# A helical minibinder against a bacterial CDGSH domain

The starting design was a minibinder of 92 residues that rested its third and fourth helices against a bacterial iron-binding zinc finger CDGSH type domain-containing protein. All structures and binding outcomes described here were computed, not measured.

Target sequence: MDEVRIAQRGPYAVDVCAGQDYFWCRCGRSARQPFCDGSHQGTGLRPLKLHAERSETLFFCGCKHSHTPPLCDGTHNDL

Starting design: SVIRLIRELMRAIRQDASPRDLRRILRRILKSKSLSRKQKQIIRNNTLFIIFQQEQMKKHGKKRKRYYRRIYEKEKKGFIRILKEIIREVLN

On binder helix 3, Q41 formed a hydrogen bond to target Q8, while N45 bonded to the backbone of target P11 and lay against A13. The binder's L48, F49 and F52 gathered around target F59, a strand residue, with F49 also reaching target P11 and C72. Helix 4 met a more polar surface: I71 leaned on target D73, K74 formed a salt bridge with target D78, and E75 made hydrogen bonds to target H76 and N77.

Each trial made one substitution in the best design so far, called the incumbent, and only improvements were carried forward.

## Trial 1: L48→I

With L48→I, the predicted result was a loss of binding. Leucine had rested against target F59, whereas the isoleucine variant could not be placed reliably on the target. The two side chains are isomers, which suggests that shape mattered: isoleucine branches closer to the backbone and may have met the ring less well.

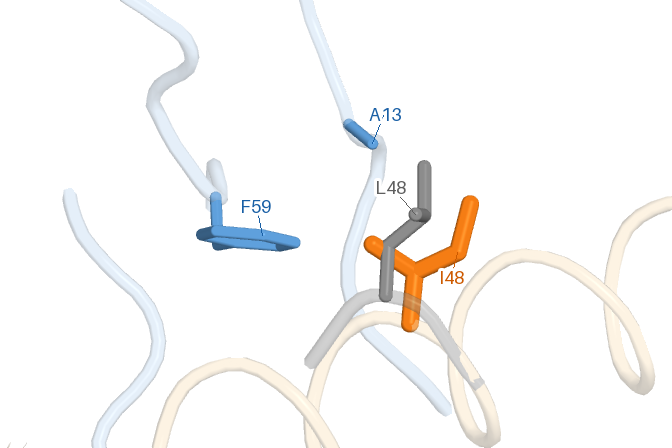
L48→I beside target A13 and F59, with the old side chain in gray, the new one in orange and target residues in blue. These views use one predicted model apiece and draw its polar contacts as dashes; the text goes by what most predictions agree on, which may be fewer bonds.

## Trial 2: I71→F

When the binder carried I71→F, its computed affinity fell. Isoleucine had lain against D73 in a target loop, and with phenylalanine no dependable arrangement of the complex emerged. A broad, rigid ring may have fitted poorly where a compact aliphatic group had sat.

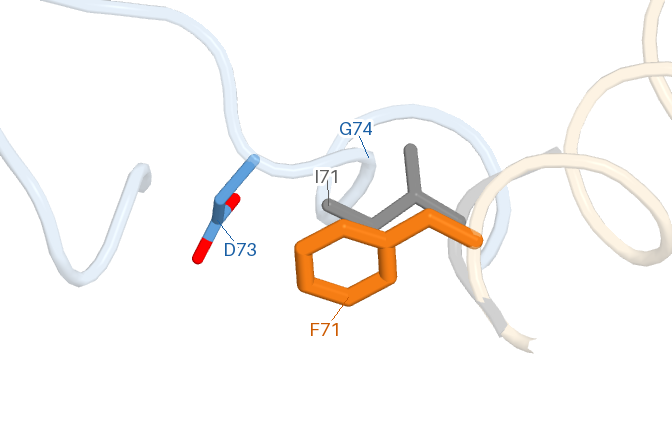
I71→F with target D73 and G74.

## Trial 3: N45→T

Against the incumbent, N45→T was predicted to leave binding about the same. Threonine lost the hydrogen bond to the target's P11 backbone but settled against P11 and A13. Elsewhere, binder R44 gained a salt bridge to target D15, while binder Q41 lost its bond to target Q8. These changes may have cancelled out, and asparagine stayed.

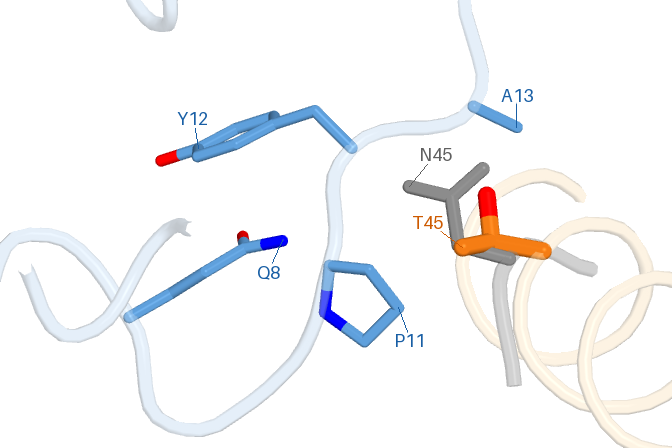
N45→T with target Q8, P11, Y12 and A13.

## Trial 4: Q41→E

Q41→E brought no appreciable change in modelled binding. Glutamine had formed a hydrogen bond to target Q8, whereas glutamate only grazed target Y12. That bond apparently contributed little, as is common when water can satisfy the same polar groups.

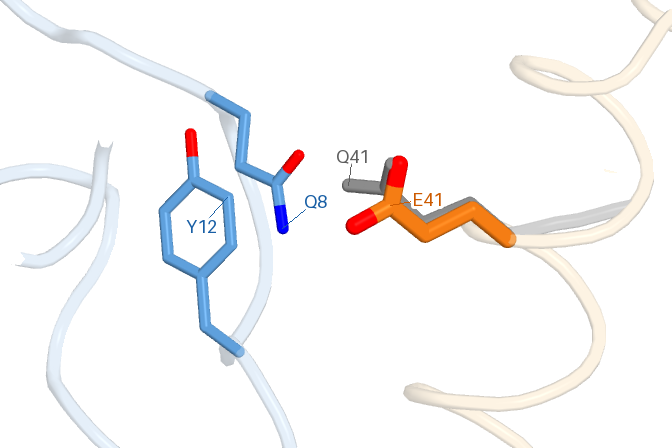
Q41→E with target Q8 and Y12.

## Trial 5: I71→M

With I71→M in place, expected affinity dropped. Isoleucine's contact with target D73 gave way to a complex of uncertain geometry. Since flexible methionine and rigid phenylalanine had both fallen short, hydrophobicity alone seemed insufficient here, and isoleucine's short, branched shape probably counted.

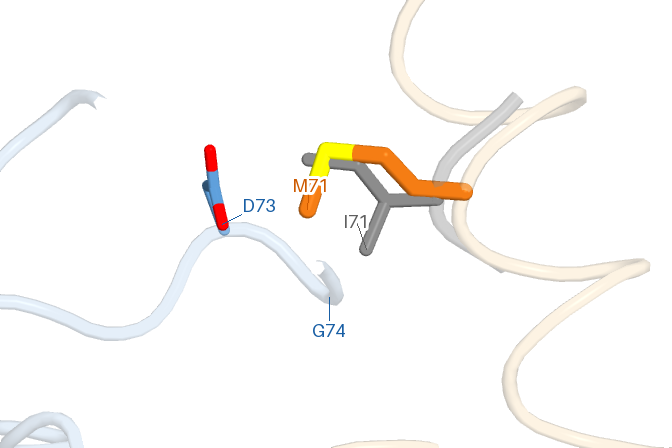
I71→M with target D73 and G74.

## Trial 6: N45→D

N45→D was predicted to make a better binder than the incumbent. Aspartate gave up asparagine's hydrogen bond to the target's P11 backbone and lay against Y12 as well as A13. Binder F49 gained contact with target H76, and binder Q41 lost its bond to target Q8. A charged group of nearly the same size may have seated helix 3 a little differently, though the contacts did not reveal a role for the charge. This variant became the incumbent.

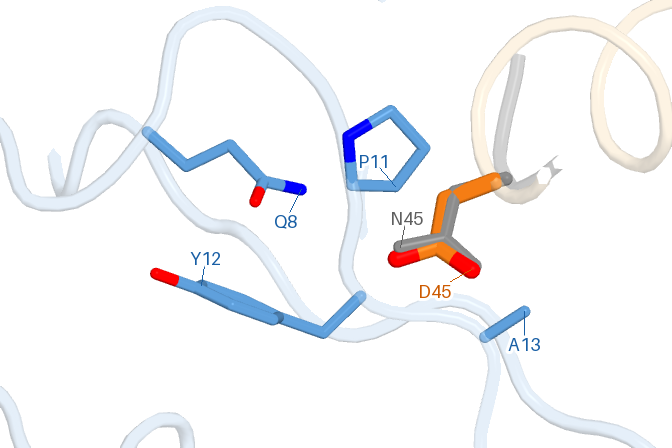
N45→D with target Q8, P11, Y12 and A13.

## Trial 7: E85→L

The computed result of E85→L was essentially unchanged binding. In the incumbent, this helix 4 glutamate formed a salt bridge with target R9, while leucine found no lasting partner. Hydrogen bonds appeared from binder Q41 to target Q8 and from binder D45 to the target's A13 backbone. Either these compensated or the bridge was worth little. The substitution was not kept.

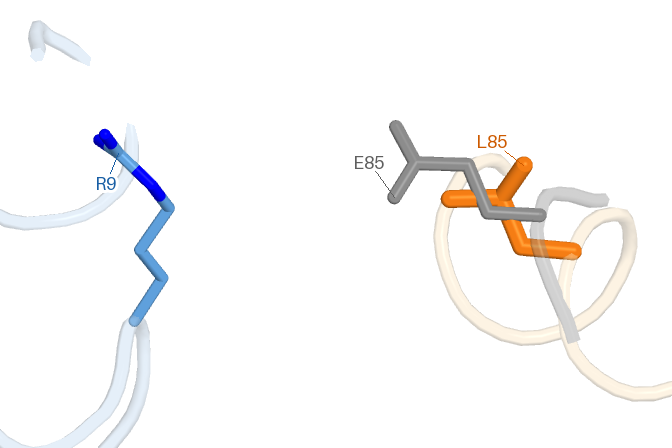
E85→L with target R9.

## Trial 8: K74→F

Once the binder carried K74→F, its predicted affinity declined. Lysine had paired with D78 on a target helix, and the phenylalanine variant had no trustworthy placement. An uncharged ring cannot form a salt bridge with a carboxylate, so the lost pairing was a likely cause, although added bulk may also have contributed.

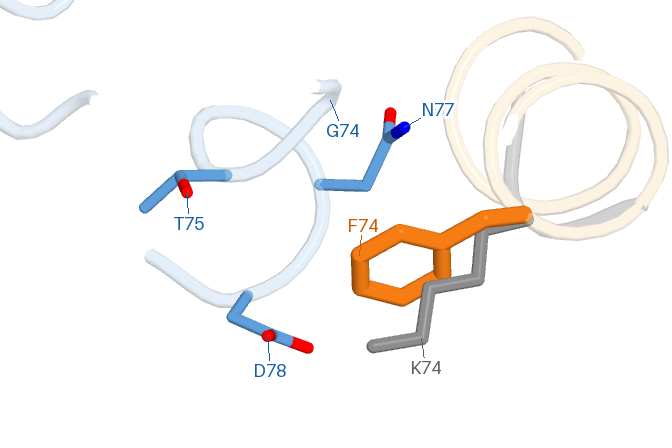
Binder K74→F with target G74, T75, N77 and D78.

## Trial 9: F52→H

Compared with the incumbent, F52→H gave a better binder in the prediction. Histidine lay against target F59 as phenylalanine had, and binder K74 gained contact with target N77. A smaller, more polar ring may have preserved the aromatic contact while tolerating nearby water better. The substitution was carried forward alongside D45.

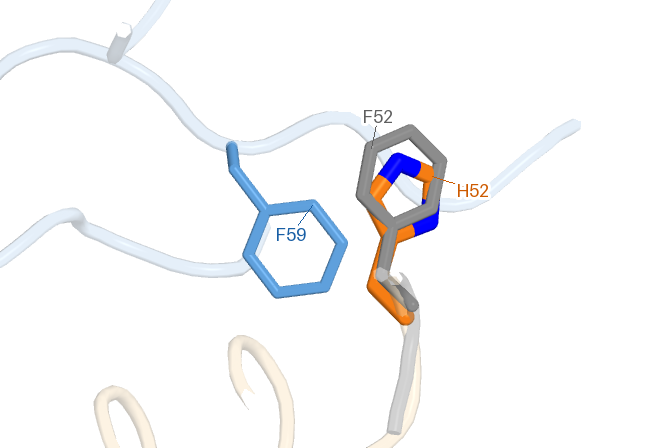
F52→H with target F59.

## Trial 10: Q53→N

Taking on Q53→N made little difference to expected binding. Neither amide held a persistent contact with the target from this helix 3 position, so shortening the side chain probably had little to disturb. Binder I82 lost contact with target R9 at no evident cost, and the incumbent stood.

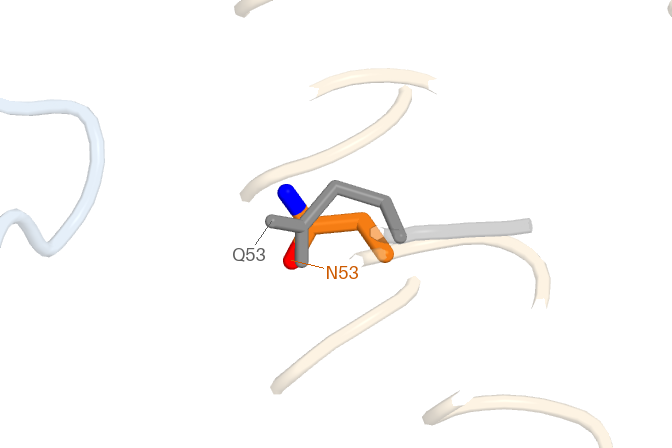
Q53→N, with no target residue near enough to be drawn.

## Trial 11: Y67→Q

With Y67→Q, modelled affinity held steady. The helix 4 tyrosine had only brushed target D73, and glutamine made no sustained contact. The ring therefore seemed to add little to the interface, but with nothing gained it was retained.

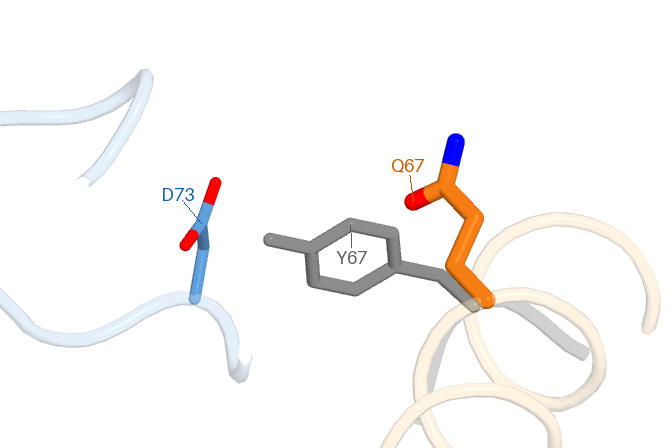
Y67→Q with target D73.

## Trial 12: D45→W

D45→W was predicted to leave a far poorer binder than the incumbent. Aspartate had been lying against target Y12 and A13 and, in this incumbent, forming a hydrogen bond to Q8. The tryptophan variant could not be positioned with confidence. Asparagine, threonine and aspartate had all been accommodated, so the indole was probably too large for the space beside the target strand.

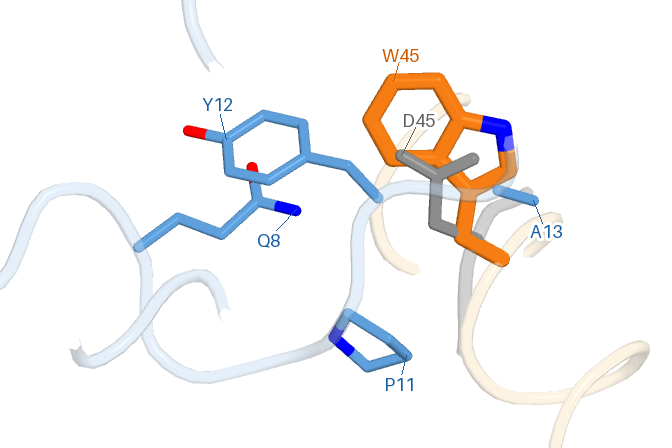
D45→W with target Q8, P11, Y12 and A13.

## Trial 13: N46→H

N46→H resulted in a large improvement in predicted binding. Asparagine had merely skimmed target R9, G10, P11 and H76, whereas histidine settled against P11. Aromatic rings often pair well with proline, which may explain the gain.

Neighbouring contacts shifted too. Binder K38 gained a hydrogen bond to target Q8, and binder F49 reached target G74. Meanwhile target Q8 lost its contact with binder I42 and its bond to D45, and binder Q41 left target Y12. H46 joined D45 and H52 in the incumbent.

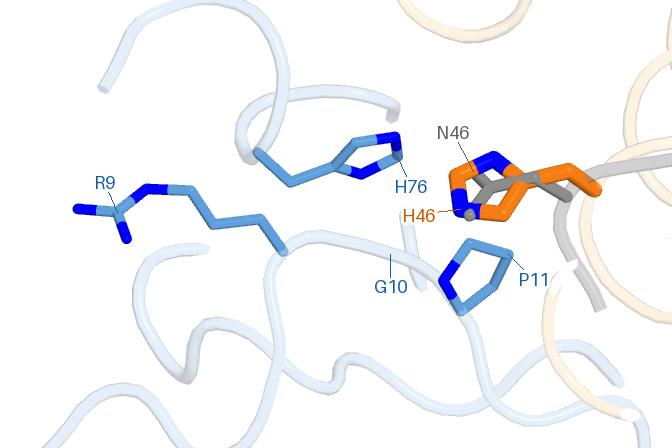
N46→H with target R9, G10, P11 and H76.

## Trial 14: F49→V

When the binder carried F49→V, its computed affinity fell sharply. Phenylalanine had spanned target P11, F59, C72 and G74, linking strand and loop surfaces. With valine, no convincing bound arrangement was found. Although hydrophobic, it was presumably too short to fill the space the ring had occupied.

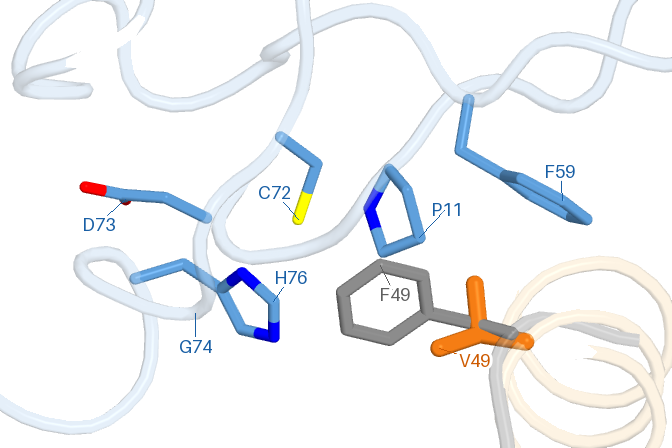
F49→V with target P11, F59, C72, D73, G74 and H76.

## Trial 15: E75→T

Against the incumbent, E75→T was expected to make a poorer binder. Glutamate had formed hydrogen bonds to target H76 and N77, and threonine kept only the bond to N77. Binder F49 also lost target G74. Binder Q41 regained target Q8 and Y12, and binder H46 bonded to the target's R9 backbone, but these did not make up the difference. Threonine probably lacked the reach or charge to engage target H76.

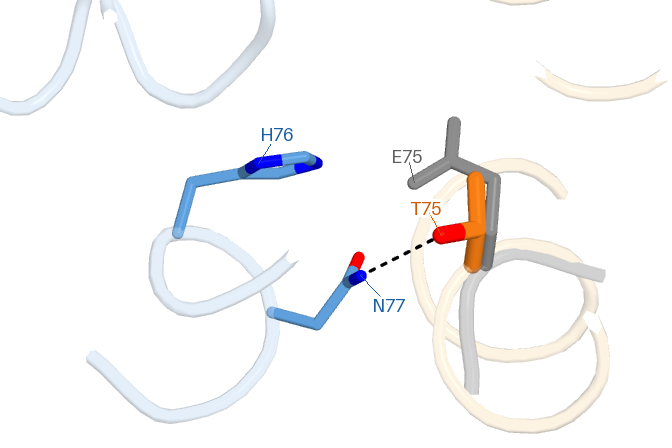
E75→T with target H76 and N77.

## Trial 16: F49→I

The modelled consequence of F49→I was a large loss of binding. Isoleucine still touched target P11, F59 and C72 but missed G74, and binder I71 came away from target D73. Together with the valine result, this suggested that the site needed the breadth of a flat ring, and that touching most of the same residues was not enough.

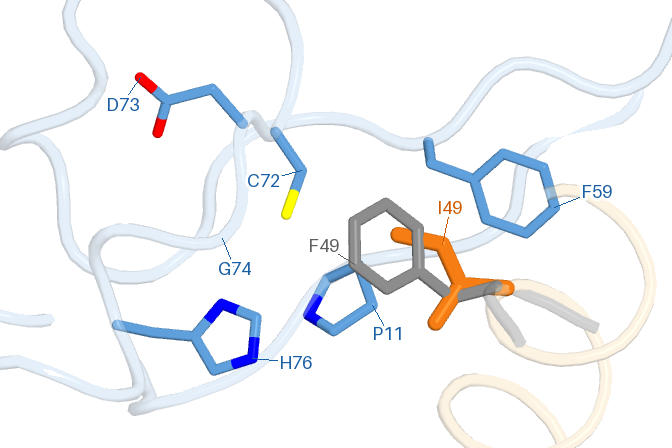
F49→I with target P11, F59, C72, D73, G74 and H76.

## Trial 17: E75→L

With E75→L in the binder, predicted affinity dropped steeply. Leucine could not replace glutamate's hydrogen bonds to target H76 and N77, and only grazed those residues and G74. Binder F49 again lost target G74, while binder Q41 bonded to target Q8 and binder H46 met target G10. The decline from glutamate through threonine to leucine followed the loss of hydrogen bonding, which pointed to a polar requirement.

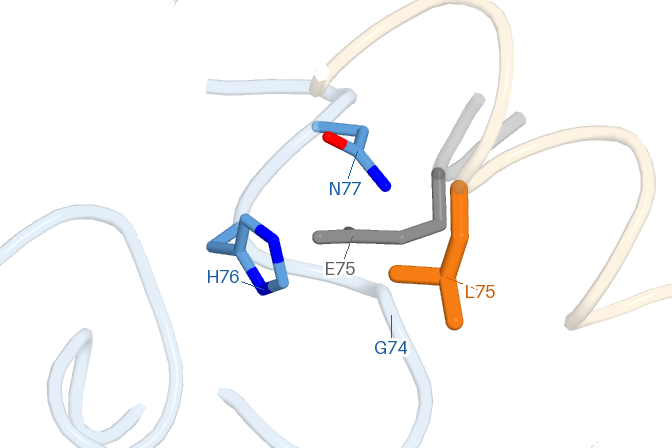
E75→L with target G74, H76 and N77.

## Trial 18: Y67→P

Y67→P was predicted to leave the binder about level with the incumbent. Tyrosine had made glancing contact with target T68 and D73, and proline made none that lasted. Proline often disrupts helices, but no clear penalty appeared at this peripheral position. The substitution was not adopted.

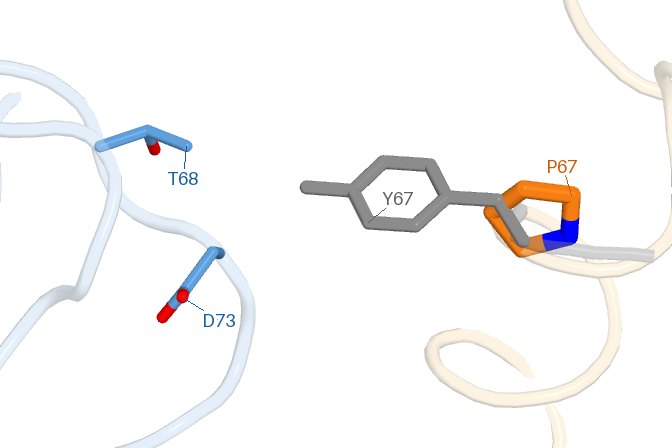
Y67→P with target T68 and D73.

## Trial 19: G78→S

G78→S led to a loss of computed binding. The helix 4 glycine had scarcely touched target N77, while serine formed a hydrogen bond to it, so the contacts did not explain the result. Crowding or the cost of shedding water may have outweighed the new bond. Glycine stayed.

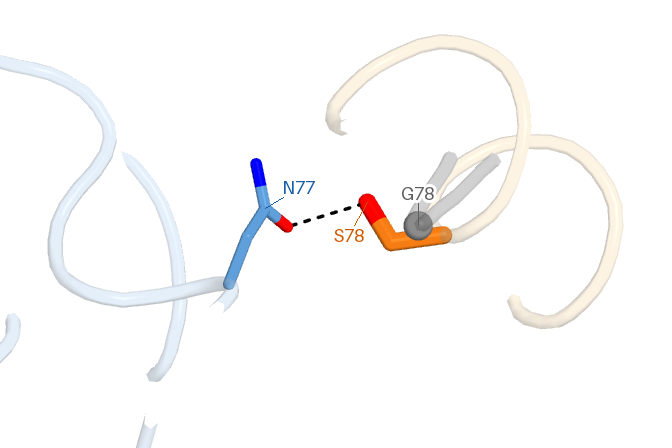
Binder G78→S with target N77.

## The final design: N45→D + N46→H + F52→H

The best design overall was the incumbent established in trial 13. It was predicted to bind far better than the starting design, and its interface was modelled with confidence.

Final design: SVIRLIRELMRAIRQDASPRDLRRILRRILKSKSLSRKQKQIIRDHTLFIIHQQEQMKKHGKKRKRYYRRIYEKEKKGFIRILKEIIREVLN

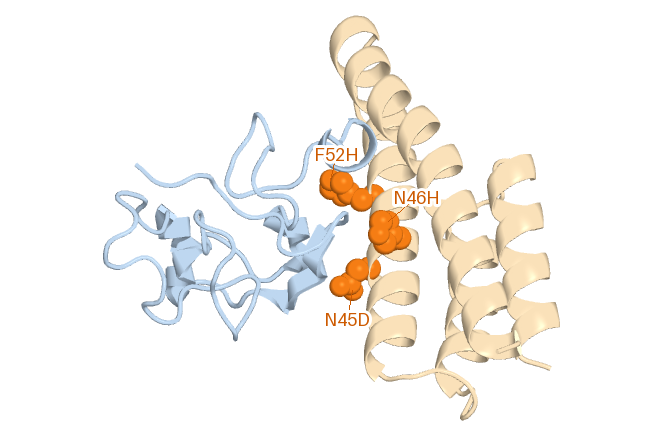
The whole final complex, with the target in pale blue, the binder in pale orange and the side chains from N45→D + N46→H + F52→H as orange spheres.

## What the target wanted from a binder

On helix 3, the predictions favored well-fitted rings and hydrophobic groups around target P11 and F59. Binder F49 was central, extending to target C72 and G74, and neither smaller aliphatic replacement came close. Leucine at binder position 48 and histidine at 52 suited target F59, while histidine at 46, against target P11, gave the largest gain. Binder position 45 called for a small side chain beside target Y12 and A13, with aspartate the best of those tried.

On helix 4, the predictions favored isoleucine at 71 against target D73, lysine at 74 opposite target D78, glutamate at 75 bonded to target H76 and N77, and glycine at 78. Binder positions 41, 53, 67 and 85 were largely indifferent to the substitutions tried.

The changes to avoid in the binder were great bulk at 45, branching near the backbone at 48 or 49, a ring or a long flexible chain at 71, and hydrophobic replacements at 74 or 75. An added hydrogen bond did not ensure improvement: the predictions favored keeping the established polar pairs at 74 and 75 while refining the fit of helix 3.